User: The target is YwlE from Acetoanaerobium.

Target sequence: MLKVAFVCTGNTCRSPMAEAILKYVLEKKGENLSEYRIYSLGIMAMNGDSASYNSIEVMKELKIDISSHRSQRVNPENIKADILITMGKSHKDFLIVNTTDTQILMLKEFAGYGEVDVRDPYGGSYYDYVDVRDEILDSIEKIADKIIELKKKKIGGL

Starting minibinder: SEAARRALRIIEELDRELRRREAELTEEYRRSGGSEEARREYERKKRIIVRIGFVLLLAYFVIQRALQ

The predicted pose of the binder on its target:
Amino acid sequence: MLKVAFVCTGNTCRSPMAEAILKYVLEKKGENLSEYRIYSLGIMAMNGDSASYNSIEVMKELKIDISSHRSQRVNPENIKADILITMGKSHKDFLIVNTTDTQILMLKEFAGYGEVDVRDPYGGSYYDYVDVRDEILDSIEKIADKIIELKKKKIGGL
Amino acid sequence: SEAARRALRIIEELDRELRRREAELTEEYRRSGGSEEARREYERKKRIIVRIGFVLLLAYFVIQRALQ
């Protein structure tokens, strides 16, 4: 089972969208999601909050339901993943000191765009959330095959 | 060191206590029916809890690095 965690600040806007989009893209590629644990976290999150209204609404346009998402704060146990994918550099910098065997990459870095943040849409319009969703979707489509290869290496190497 | 390992255990205990308080706060808010006053109080307490959780996490990671 490959463990993939998306990390942002509050775990109510960006990382819940990224979590759901990766599951969606992997299923479209014929992957068996039972071979993955895909989840999302926030460094400054309350445990148990819902995703933001705008995040839920923009995801409905892709026919992806995240209304059941409940936020989780980063803790010593839940950062034990095979790869941590952060929305921004500040999240990457915070995490890099605390994991010894976990790969940590920014989403857009992993997608080949360099060290570029996924913008925080908080306080913005519905349109800002659409832009962020599309940015995440584009990036995840570019990394999906890399994630499949990591899963094959972990399962095949065991 | 023994002192550093003890500090990690103390932080873990404080974090569990904080999570219990998070659960209590969320339940109190749910039982309140979601009035505007209850929502404001929930958000105010949430900001405090989130900051405490971040500080505990930072302390944990700093001490864990010192052990390695």

All structures and binding changes here are a model's predictions, not measurements. Would the binder be expected to bind better or worse after Leu57→Gly?

Advisor: Far worse, by prediction. Leu57, on the binder's second helix, rests against the target's Val74, Asn75 and Phe94. Glycine yields no reliable binding pose, probably because it removes that hydrophobic contact and loosens the helix.

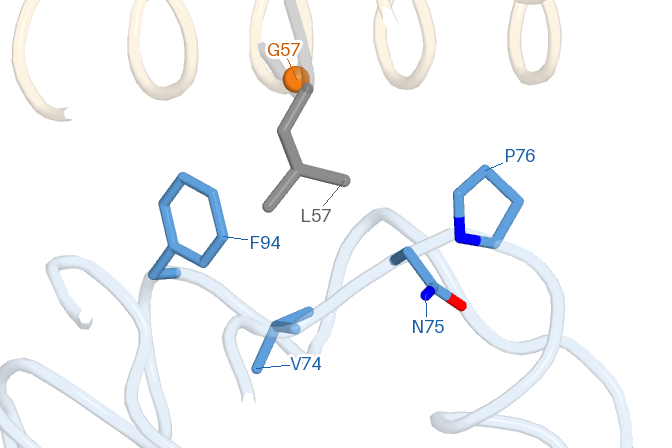
Leu57→Gly overlaid on the earlier pose, with the old side chain gray, the new residue orange, and target Val74, Asn75, Pro76 and Phe94 blue. Here and below, any dashes link polar atoms that lie close in one sampled model; only those that persist from model to model count as bonds in the text.

User: Is predicted binding preserved, improved or reduced following Lys46→Phe?

Advisor: Greatly reduced. Lys46, on the second helix, lies against target Met46 and forms a salt bridge with target Asp49. Phenylalanine cannot pair with that charge, which may be why the binder has no dependable placement.

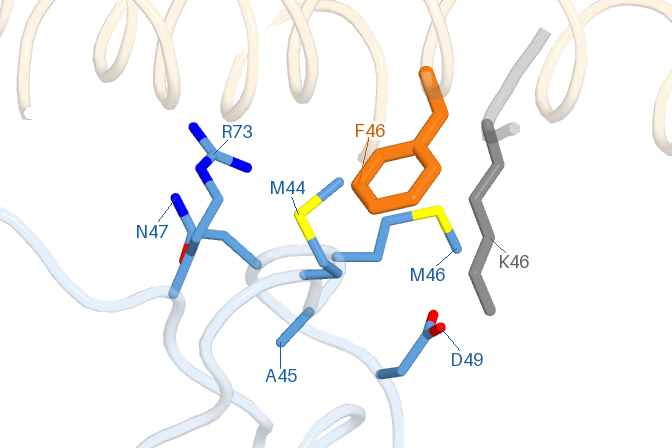
Lys46→Phe, with target residues including Met46 and Asp49.

User: Should Leu57→Ala go into affinity maturation?

Advisor: Optional; predicted binding is about the same, and Leu57 stays. The binder adopts a different pose, in which alanine meets target Ile43 and Phe94 rather than Val74, Asn75 and Phe94. Unlike glycine, a small nonpolar side chain that favors helices apparently suffices.

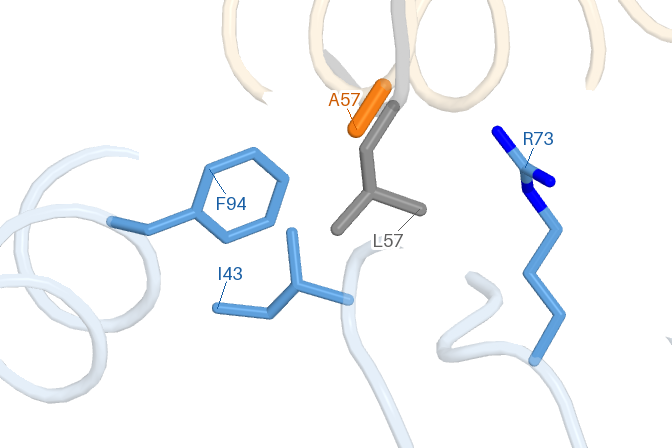
Leu57→Ala, with the old binder overlaid on the new pose beside target Ile43, Arg73 and Phe94.

User: Does the Tyr60→Glu variant lose or gain predicted affinity?

Advisor: It gains, becoming the running best. Both side chains touch target Pro76 from the second helix, but contacts appear elsewhere: binder Lys46, Val50 and Phe61 add packing against target Asp49, Ala45 and Pro76, respectively. The helix may be seating more snugly.

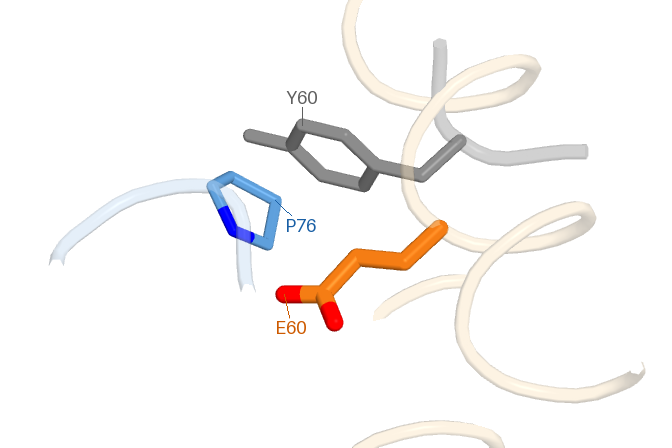
Tyr60→Glu beside target Pro76.

User: Would modelled binding be better or worse after Leu57→Gln?

Advisor: Far worse. Leucine's contacts with target Val74, Asn75 and Phe94 give way to an uncertain pose. Since alanine is tolerated, the likely problem is placing a polar amide against a largely hydrophobic patch.

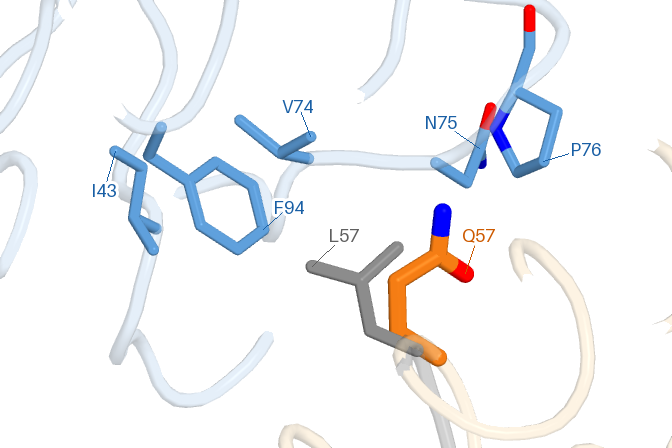
Leu57→Gln overlaid on the earlier pose, near target Val74, Asn75 and Phe94.

User: Does Arg19→Glu preserve, improve or reduce predicted binding?

Advisor: It improves it and joins Glu60 in the running best. Arginine, on the first helix, grazes target Asn47 and Asn75, while glutamate grazes only Asn47. Binder Leu25 gains contact with target Met46, and binder Asp15 loses a salt bridge to target Arg73. These mixed changes leave the cause unclear.

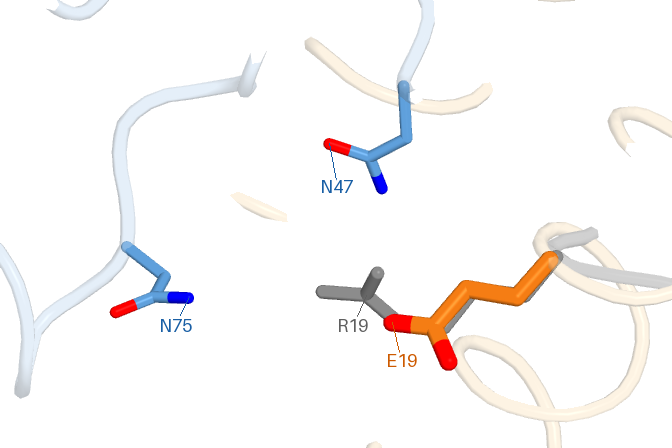
Arg19→Glu near target Asn47 and Asn75.

User: Does Ile49→Phe belong in affinity maturation?

Advisor: Optional; computed binding seems unaffected, so Ile49 remains. Either side chain reaches target Met46 from the second helix, and binder Leu57 loses contact with target Asn75. The extra hydrophobic bulk brings no evident benefit.

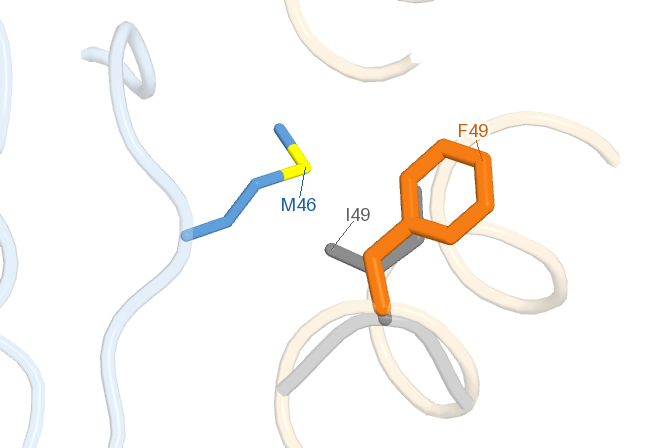
Ile49→Phe beside target Met46.

User: Is Leu18→Arg expected to lose or gain affinity relative to the running best?

Advisor: It is expected to lose a great deal. Leu18, on the first helix, only brushes target Arg73, yet the variant has no convincing pose. Repulsion between the two arginines is a plausible cause.

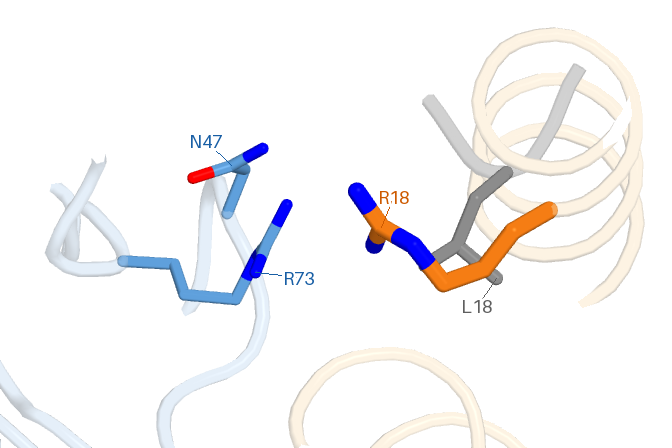
Leu18→Arg near target Asn47 and Arg73.

User: Would the binder fare better or worse after Glu60→Arg?

Advisor: Worse, the prediction suggests, so Glu60 stays. Both residues contact target Pro76, so packing does not explain the difference. The reversed charge may matter, but no specific interaction shows how.

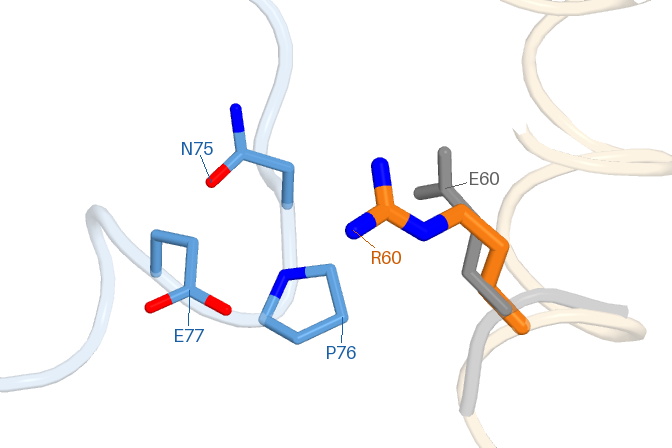
Glu60→Arg near target Asn75, Pro76 and Glu77.

User: Is computed binding preserved, improved or reduced following Glu19→Tyr?

Advisor: Preserved, and the running best keeps Glu19. Tyrosine settles against target Asn47, which glutamate only skims, but covering more of this polar residue apparently adds little.

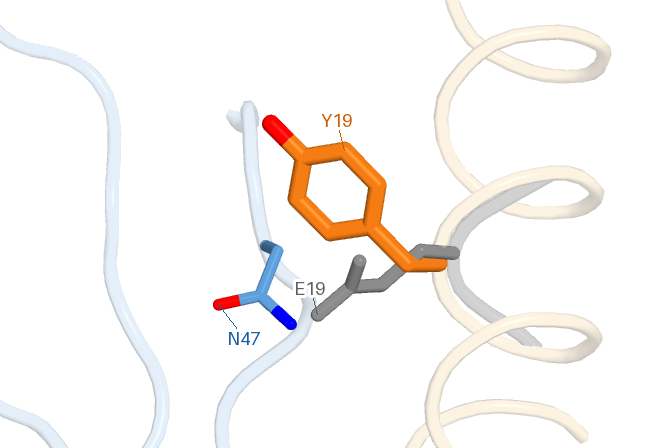
Glu19→Tyr beside target Asn47.

User: Should Lys46→Ile be carried forward?

Advisor: No; it is predicted to undermine binding severely. Lysine touches target Met46 and Asp49 and pairs with the latter's charge, whereas isoleucine leaves no trustworthy pose. With phenylalanine faring similarly, hydrophobic contact seems no substitute for the salt bridge.

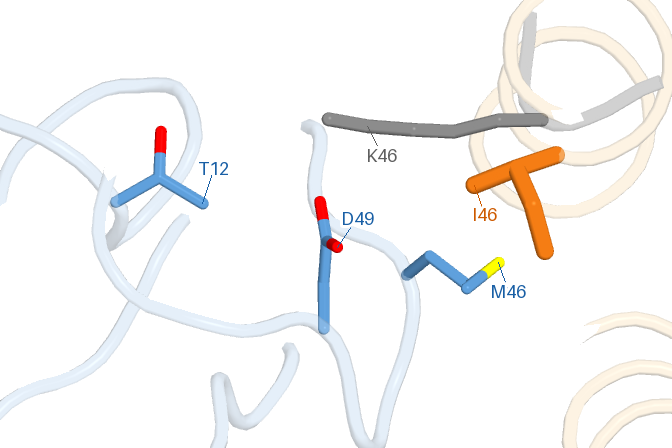
Lys46→Ile overlaid on the earlier pose, near target Thr12, Met46 and Asp49.

User: Does the Thr26→Phe variant lose or gain modelled affinity?

Advisor: It loses heavily. Thr26, on the first helix, lightly touches target Met46 and Gly48, while phenylalanine makes no consistent contact. Binder Glu22 loses its packing and hydrogen bonds with target Asn47 and approaches the like-charged target Asp49.

Binder Asp15 gains a salt bridge to target Arg73, and binder Glu19 a hydrogen bond to target Asn47, but these evidently do not compensate. The ring may be too bulky for the original arrangement.

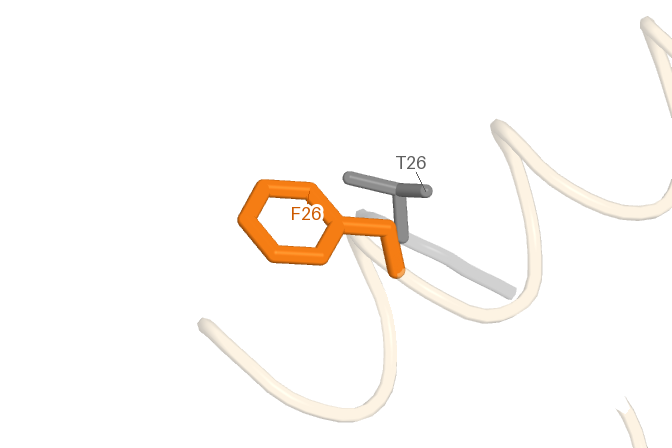
Thr26→Phe, with the old binder overlaid on the new pose.

User: Would predicted binding be better or worse after Thr26→Val?

Advisor: Better, and the mutation enters the running best. Valine keeps the light contacts with target Met46 and Gly48 and also brushes Asn47. It replaces threonine's hydroxyl with a methyl at nearly the same size, which probably suits the neighboring methionine without crowding the target's loop.

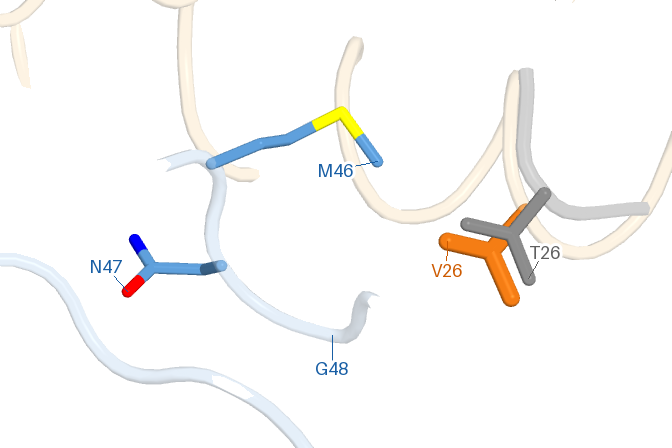
Thr26→Val near target Met46, Asn47 and Gly48.

User: Is modelled binding preserved, improved or reduced following Leu18→Phe?

Advisor: Reduced, so Leu18 stays. The ring lies against target Arg73, which leucine hardly reaches. That added contact does not explain the decline, though it shows that touching more of the target need not help.

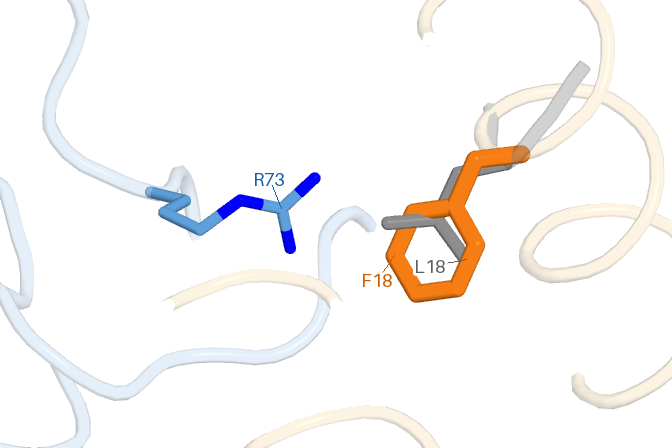
Leu18→Phe beside target Arg73.

User: Should Phe61→Asn go into affinity maturation?

Advisor: No; predicted binding falls sharply. Phe61, on the second helix, spans target Pro76, Ile79, Phe94 and Asn98, and with asparagine the pose becomes unreliable. A short polar side chain presumably cannot cover this mostly hydrophobic surface.

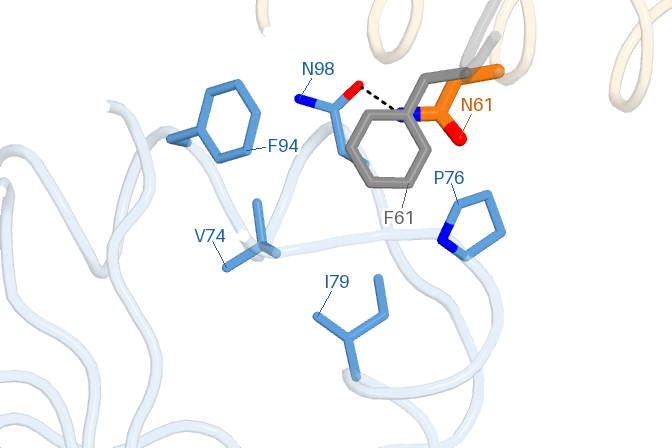
Phe61→Asn among target Val74, Pro76, Ile79, Phe94 and Asn98.

User: Does Tyr42→Gln bring a loss or a gain in computed affinity?

Advisor: A large loss. Tyr42, on the second helix, sits against target Met46 and Asp49 and hydrogen-bonds to the latter. Glutamine holds no lasting contact, and binder Lys46 also loses its packing against target Asp49. Either the ring or the hydrogen bond could be what is missed.

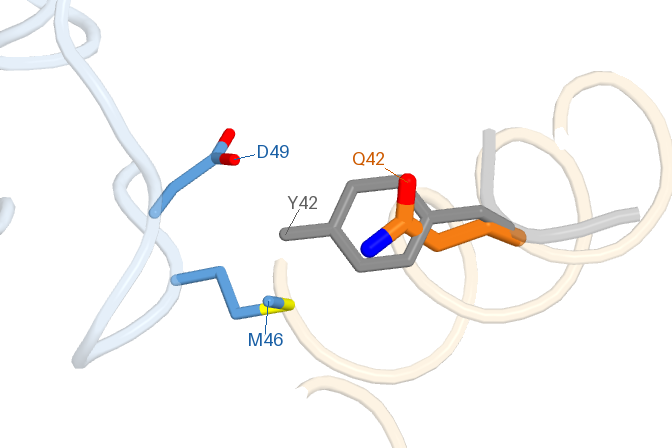
Tyr42→Gln near target Met46 and Asp49.

User: Would the binder be expected to bind better or worse after Tyr42→Phe?

Advisor: Neither; the prediction is similar, and Tyr42 stays. Phenylalanine keeps the contacts with target Met46 and Asp49 without the hydrogen bond. Target Asp49 gains a salt bridge from binder Arg39 but also a like-charged neighbor in binder Glu43, while binder Ile49 loses contact with target Met46. Set beside glutamine, this suggests the ring matters more than the hydroxyl.

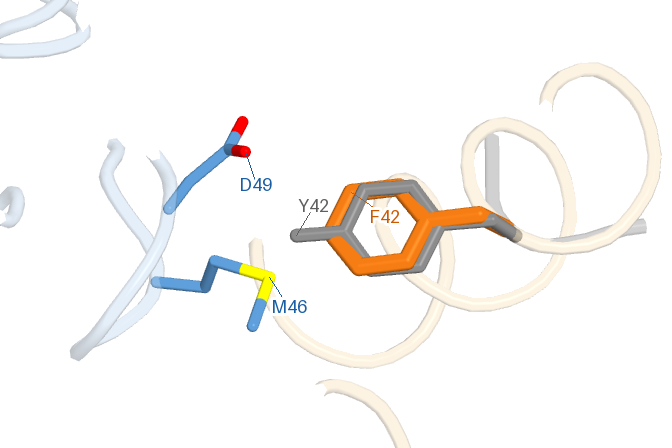
Tyr42→Phe near target Met46 and Asp49.

User: Is predicted binding preserved, improved or reduced following Arg65→Lys?

Advisor: Preserved, and Arg65 remains. Near the end of the second helix, both side chains donate a hydrogen bond to the backbone of target Val97, so either seems able to fill the role.

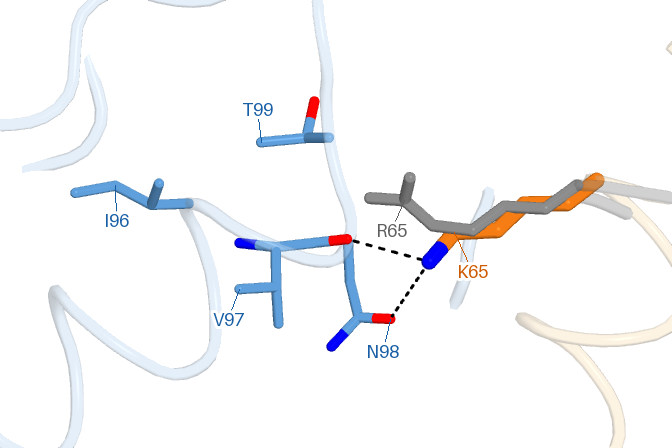
Arg65→Lys near target Ile96, Val97, Asn98 and Thr99.

User: Which design is best overall?

Advisor: The one carrying Tyr60→Glu, Arg19→Glu and Thr26→Val. It is predicted to bind far better than the starting design, with a confidently modelled interface.

Final sequence: SEAARRALRIIEELDRELERREAELVEEYRRSGGSEEARREYERKKRIIVRIGFVLLLAEFVIQRALQ

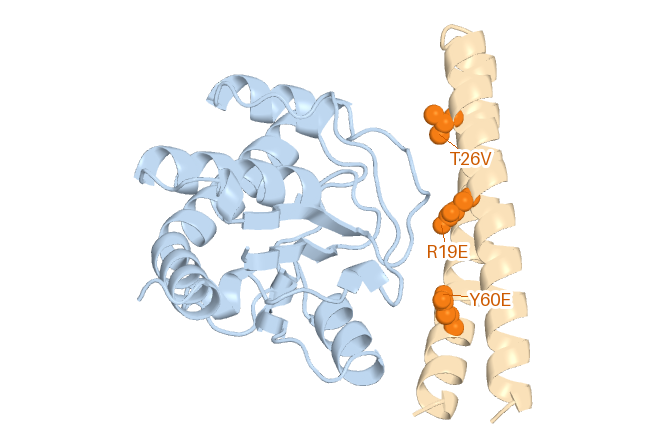
The final complex, with the target pale blue, the binder pale orange, and binder Glu19, Val26 and Glu60 as orange spheres.

User: What does this target want from a binder?

Advisor: The predictions favor covering two patches. At the loop around target Met46, binder Leu25, Ile49 and Val50 supply hydrophobic contact, alongside an aromatic ring at binder position 42. Binder Lys46 pairs with target Asp49, and binder Glu22 engages target Asn47 and Arg73.

Around target Phe94, the predictions favor nonpolar side chains: binder Phe54, Leu57, Leu58 and Phe61, with alanine tolerated at 57. The roles of binder positions 22, 25, 50, 54 and 58 rest on modelled contacts alone.

At the binder's edges, they favor valine at 26, glutamate at 60, glutamate or tyrosine at 19, leucine at 18, and arginine or lysine at 65. They argue against hydrophobic replacements for Lys46, glycine or glutamine at 57, polar amides in place of the rings at 42 and 61, arginine at 18 or 60, and phenylalanine at 18 or 26.